The binder covered a stretch of β-sheet, with neighbouring helices and loops, on protease synthase and sporulation negative regulatory protein PAI 1. This surface mixed aromatic and aliphatic side chains with several acidic ones.

Target sequence: MNIDLSNCILKGEKLKDGKKLTVRIPKVEDAEKMVEYCNTVGGESDNLTFGKNEFHLNVEQEEEYIRNLKNNQNSFTILGIVDNTIVSMANIVGLKKKRFVHNSEIGISVRKDYWKNGIGSIMMEELIKFAKEKGMRNISLGVRADNKNAIKLYEKFGFQQVGLHKDYFNINGVFYDEILMDLYI

Starting minibinder, 66 residues: MRYHVVARIRSLSDNLALIRDITVDVDVDDPNVSEAEIKRLGLEAVKEKYGETIKGKEVTIVDIEQ

A model of the two together, with the target as the first chain:
């Protein structure tokens, strides 16, 4: 069994509150913590479903997902770690076909207790760096229209709204719009 | 004939934004099968393997390979 995480580290960063953030790629041994992260973060702002976590992969399925990450050269997953806790997860997924390979989609999340520490910006910078290294030209995302903090982060990096899906999400009978945003690079 | 169908699962909430590609395999004996039918079978395979996992999430088929 190997517990050495040093070979996965992309950067270390001191946060505003003095804590150290480590940004690294996942290892299979992270699977249980990654499942716990998604279940916790998915429930933090969705009070309509608070009693049940909505992240769905079991630990075995998460291990399989992590093992397969190396098999996709146009995708990248990173973890933000503070005090051995996953506090952020971000990823970029590309396409394989030559006609579309210059396009990608991203997702970024940060554990609520660690908001307003610049973590989202740090994770975004790493995803954009990856996209540029792969020769991508467009990065897309979808975001709930009521998520003003996420939208401000995306606008800071130059994302612009390109569309809207009215009433796209139904969360226990409450409907939310999806804003579609693109960054051209 | 075996097809590798790539599904993109989007898990979006206020605090979680997670975009993942997964692959499922679909075996089809019909040599005249349409791309649309392969996508339909792929989506059914995703639902069977990950049923509760994808409940309430956007799932799209983004690639098909043989």
């Amino acid at each position: 069994m190997n517990i050495d995480l040093s070979n996965c580290i992309l950067k270390g960063e001191k946060l505003k509150d003095g804590k150290k953030l480590t940004v690294r790629i996942p290892k299979v041994e992270d699977a249980e913590k990654m499942v716990e992260y998604c279940n916790t973060v998915g429930g933090e702002s969705d009070n309509l479903t608070f009693g049940k976590n909505e992240f769905h992969l079991n630990v075995e399925q998460e291990e399989e997902y992590i093992r397969n990450l190396k098999n996709n050269q146009n995708s990248f997953t990173i973890l933000g770690i503070v005090d051995n806790t996953i506090v952020s997860m971000a990823n970029i997924v590309g396409l394989k076909k030559k006609r579309f390979v210059h396009n990608s989609e991203i997702g970024i999340s940060v554990r609520k207790d660690y908001w307003k520490n610049g973590i989202g910006s740090i994770m975004m910078e790493e995803l954009i760096k990856f996209a540029k290294e792969k020769g991508m030209r467009n990065i897309s995302l979808g975001v709930r229209a009521d998520n003003k903090n996420a939208i401000k982060l995306y606008e800071k990096f130059g994302f612009q709204q390109v569309g809207l899906h009215k009433d796209y999400f139904n969360i226990n009978g409450v409907f939310y719009d999806e804003i579609l945003m693109d960054l051209y690079i | 004939m075996r097809y590798h169908v790539v599904a993109r699962i989007r898990s979006l909430s206020d605090n979680l934004a997670l975009i993942r590609d997964i692959t499922v395999d679909v075996d089809v004996d019909d040599p005249n099968v349409s791309e649309a039918e392969i996508k339909r079978l792929g989506l059914e395979a995703v639902k069977e393997k990950y049923g509760e996992t994808i409940k309430g999430k956007e799932v799209t088929i983004v690639d098909i390979e043989q």

All structures, and every verdict on whether binding rose, fell or held steady, were computed rather than measured.

The starting binder engaged the target through its first two strands and their connecting loop, with further contacts from its helix, a later loop and its third strand. Below, residues belong to the binder unless marked as the target's.

## Round 1: S13→L

S13→L was predicted to be tolerated, scoring about level with the start. In the loop between the first two strands, serine had only grazed target G42, R144 and N147. Leucine reached target F50, but neighbouring D14 lost its salt bridge to target R144, so gain and loss may have cancelled. Serine stayed.

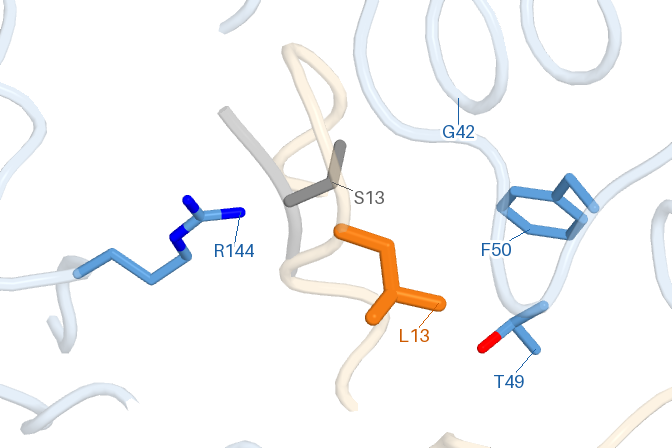
S13→L, with the old side chain in gray, the new one in orange, and target G42, T49, F50 and R144 in blue. Only one of the repeated predictions is pictured each time, with dashes for its possible hydrogen bonds; only those that persist from model to model count as bonds in the text.

## Round 2: N15→D

With N15→D, the modelled interaction got stronger, and this design became the current lead. The loop asparagine had rested against target V41, E44 and W115, and of these aspartate kept only W115. I19 gained contact with target E105, but other contacts disappeared, leaving no clear explanation for the improvement.

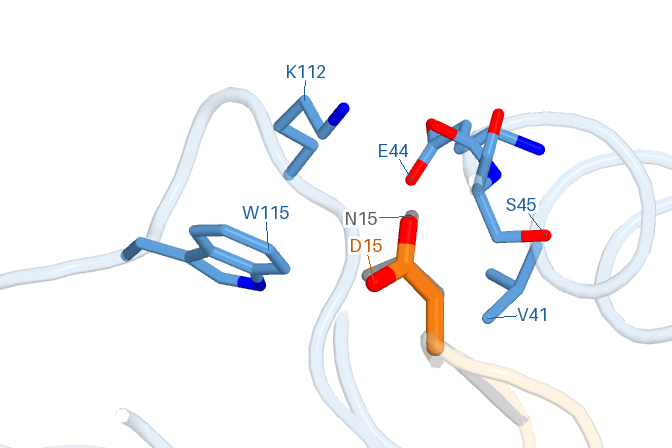
N15→D beside target V41, E44, S45 and W115.

## Round 3: R20→V

R20→V scored far below the current lead. From the second strand, arginine had formed a salt bridge with target E62 and leaned against target Y65. Valine kept only the aromatic contact, suggesting that reaching the glutamate mattered.

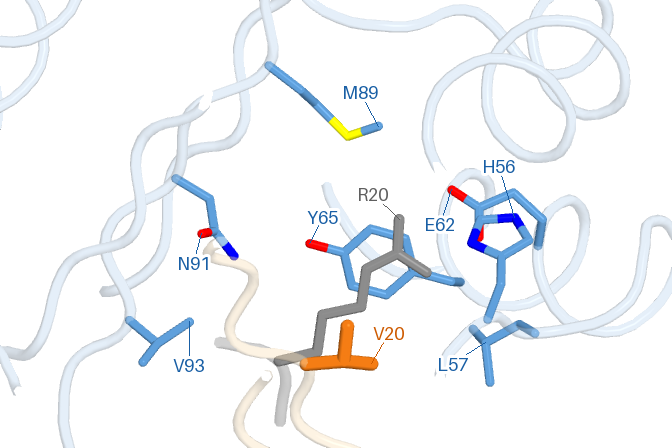
R20→V with target L57, E62 and Y65.

## Round 4: L12→S

The L12→S variant was expected to be a weaker binder. Leucine, on the first strand, had lain against target F169, which serine hardly reached. The small polar side chain probably left that ring poorly covered.

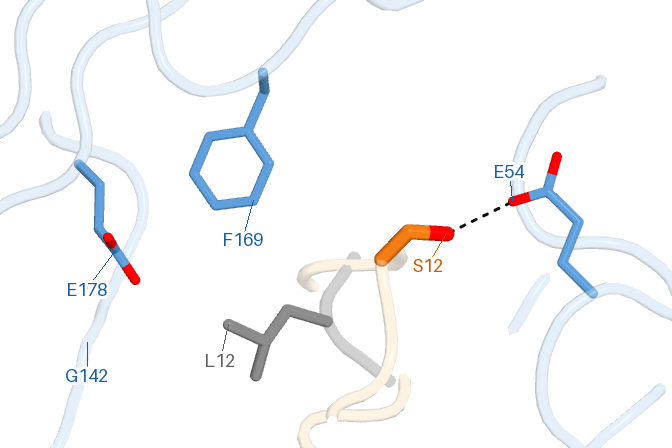
L12→S near target G142, F169 and E178.

## Round 5: D14→R

D14→R was predicted to be advantageous and joined D15 in the current lead. The loop aspartate had paired with target R144 but sat close to the like charge of target D46. Arginine formed a salt bridge with target D146, hydrogen-bonded to that residue's backbone, and contacted target S45, R144 and N147. These gains apparently outweighed placing two arginines close together.

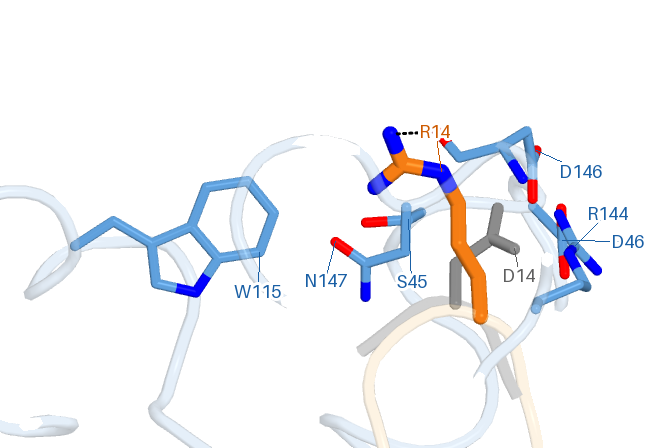
D14→R among target D46, R144, D146 and N147.

## Round 6: A17→L/R20→L

The double replacement A17→L/R20→L was predicted to bind more weakly than the current lead. On the second strand, L17 preserved alanine's backbone hydrogen bond to target I108 and added contact with target I106. L20 touched target L57 and Y65 but gave up the salt bridge to target E62. That loss echoed round 3, although neither replacement was tested alone.

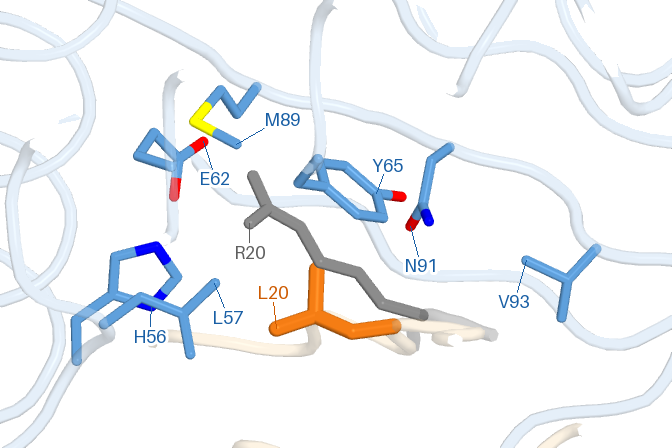
R20→L with target L57, E62 and Y65.

## Round 7: L12→E

L12→E made the modelled interaction much weaker. Glutamate still lay against target F169, so contact alone was not enough. Taken with the serine result, this suggested a need for a hydrophobic side chain, since a carboxylate is costly to strip of water beside an aromatic ring.

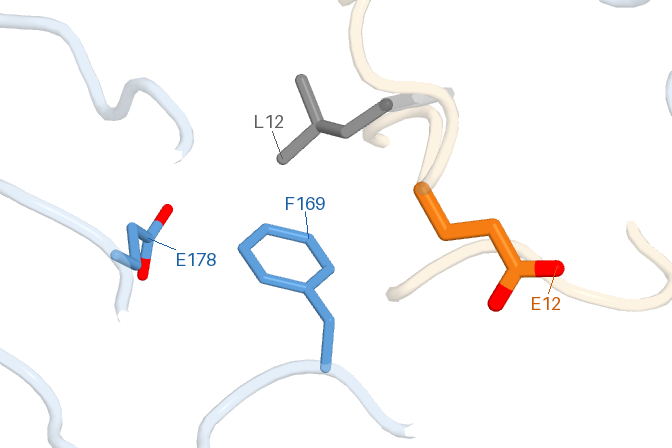
L12→E beside target F169 and E178.

## Round 8: D15→Q

D15→Q was predicted to be severely damaging. In the current lead, aspartate hydrogen-bonded to target S45 and touched target W115, despite lying near acidic target E44. Glutamine contacted target V41 and W115 without that hydrogen bond, and R14 lost its salt bridge to target D146. Both amides had now fared worse than aspartate, so a short carboxylate may have suited this loop's geometry.

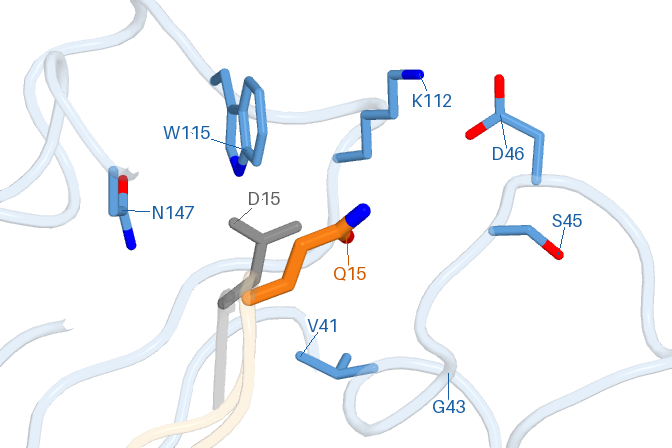
D15→Q near target V41, S45 and W115.

## Round 9: A17→D

A17→D scored below the current lead. Aspartate stayed against target G107 but lost alanine's backbone hydrogen bond to target I108, while R10 lost its salt bridge to target E105. A charge so close to the target's sheet may have disturbed the strand pairing.

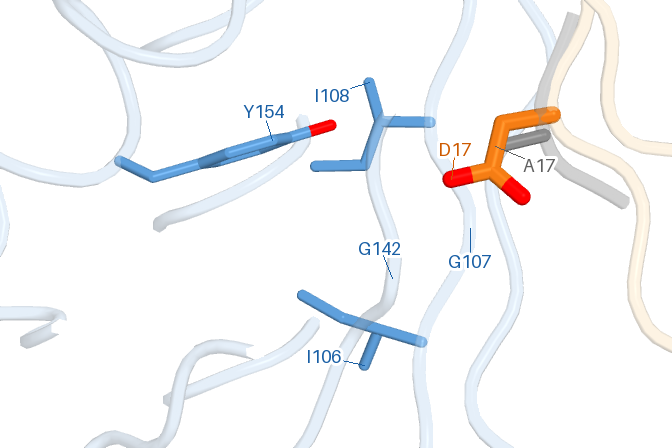
A17→D alongside target I106, G107 and I108.

## Round 10: L16→N/K57→Y

Weaker binding was predicted for L16→N/K57→Y. The loop leucine had nestled among target C38, V41, G42 and F55. Asparagine kept only V41 of these, instead meeting target S109 and hydrogen-bonding to the backbone of target V110. In the later loop, Y57 touched target F50 and F55 but lacked lysine's hydrogen bond to the latter's backbone. Either replacement could have caused the decline.

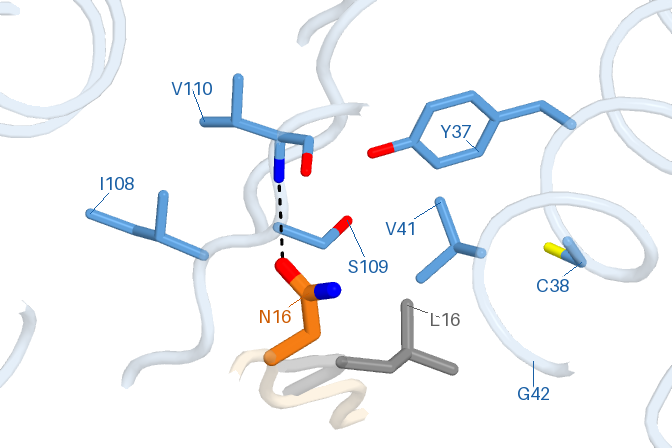
L16→N among target C38, V41, S109 and V110.

## Round 11: L16→K

L16→K was expected to give a much weaker binder. Lysine retained contact with target V41 and G42 but not target C38 and F55, and R14's salt bridge to target D146 disappeared. The likely cost was putting a charge into a largely nonpolar site that leucine had filled more completely.

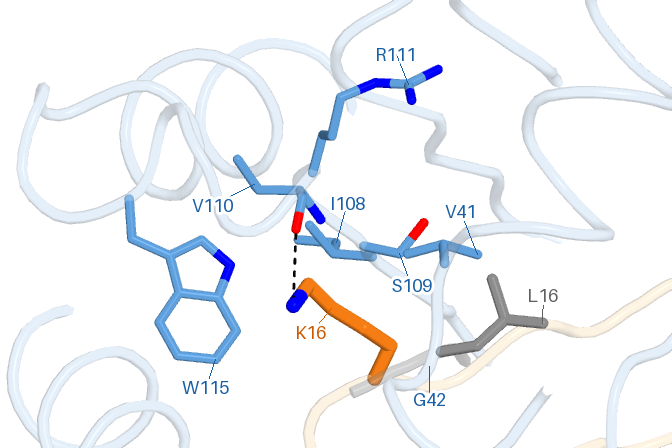
L16→K near target V41, G42 and S109.

## Round 12: R20→Y/T53→Y

The R20→Y/T53→Y design was predicted to bind more tightly and became the current lead. Y20 exchanged arginine's salt bridge for a hydrogen bond to the same target E62, while lying against target H56, L57 and Y65. On the helix, Y53 kept threonine's contacts with target H56 and L57 but lost one with target N53 and a hydrogen bond to target Q61. R14 also lost its salt bridge, while its backbone gained a hydrogen bond to target D46. Tyrosine's broad ring and polar tip plausibly suited position 20, but the improvement could only be assigned to the pair.

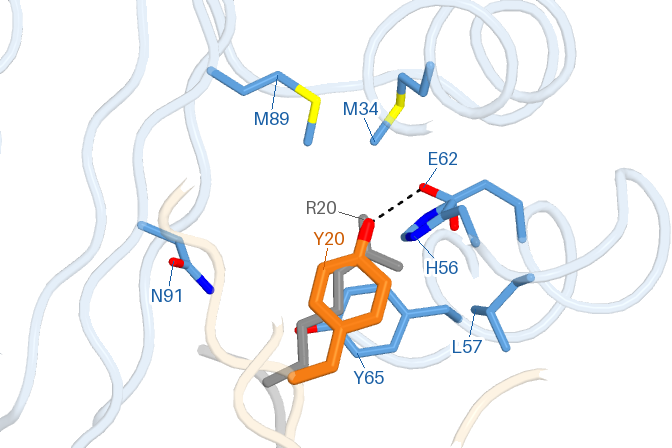
R20→Y with target H56, L57, E62 and Y65.

## Round 13: Y53→M

After Y53→M, the modelled interaction got weaker. Methionine touched target H56 and L57 just as tyrosine had, so the local contacts did not explain the drop. Farther away, S11 parted from target F55 and S13 from target G42.

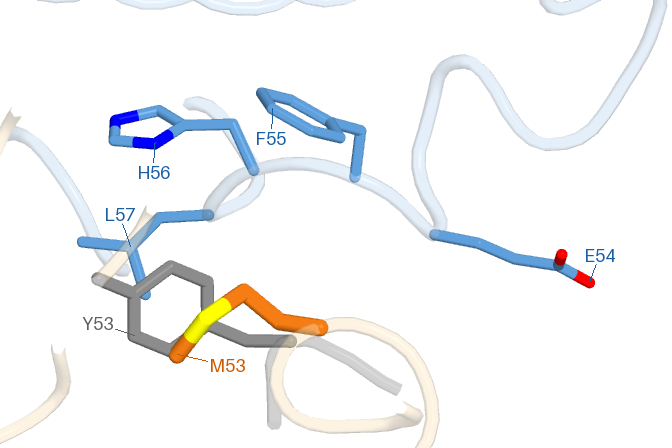
Y53→M beside target H56 and L57.

## Round 14: K49→R/Y50→K

K49→R/Y50→K scored far below the current lead. On the helix, K49 had made a salt bridge to target E64 and used its backbone to hydrogen-bond to target Q61, while Y50 had covered target L57 and Q61. R49 found no lasting partner despite keeping the charge, and K50 only brushed target Q61. This part of the helix seemed to lose its grip, though the two effects could not be separated.

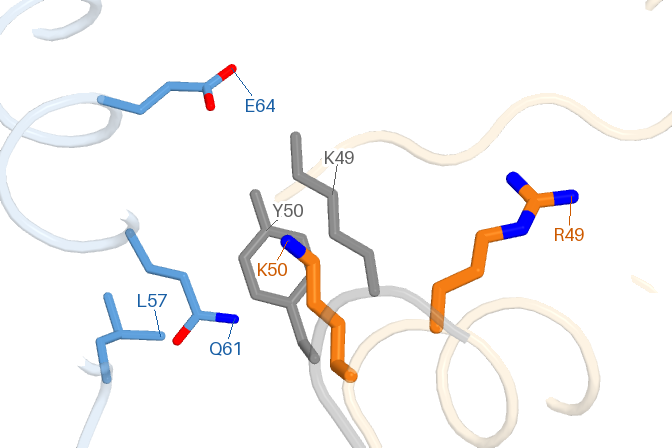
K49→R/Y50→K near target L57, Q61 and E64.

## Round 15: Y20→D

Y20→D was predicted to be damaging. Aspartate touched and hydrogen-bonded to target Y65 but lost tyrosine's contacts with target H56, L57 and E62. Like valine and leucine, it failed to engage the glutamate, supporting the inference that this position needed a long hydrogen-bond donor.

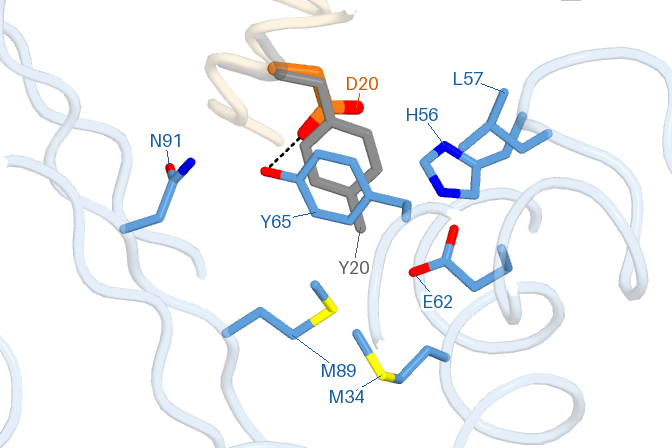
Y20→D with target H56, L57, E62 and Y65.

## The final design

The best design came from round 12, carried D14→R/N15→D/R20→Y/T53→Y, and scored far above the start, with a confidently predicted interface.

Final sequence: MRYHVVARIRSLSRDLALIYDITVDVDVDDPNVSEAEIKRLGLEAVKEKYGEYIKGKEVTIVDIEQ

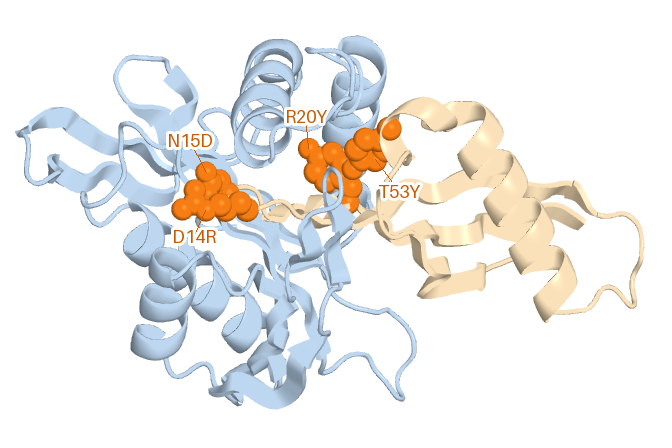
The whole final complex, with the target in pale blue, the binder in pale orange, and side chains that differ from the start as orange spheres.

The predictions favored a binder with hydrophobic side chains at 12 and 16, where leucines met target F169 and the patch around target C38, V41 and F55. They preferred small, neutral A17 where the backbone paired with target I108, and arginine at 14 and aspartate at 15 in the loop. Position 20 did best with a long donor reaching target E62 while covering target Y65. On the helix, they favored keeping K49 and Y50 together, and tyrosine over methionine at 53.

The changes to avoid, by the same predictions, were polar or charged replacements for the two leucines, an amide at 15, aspartate at 17, and side chains at 20 that could not engage target E62.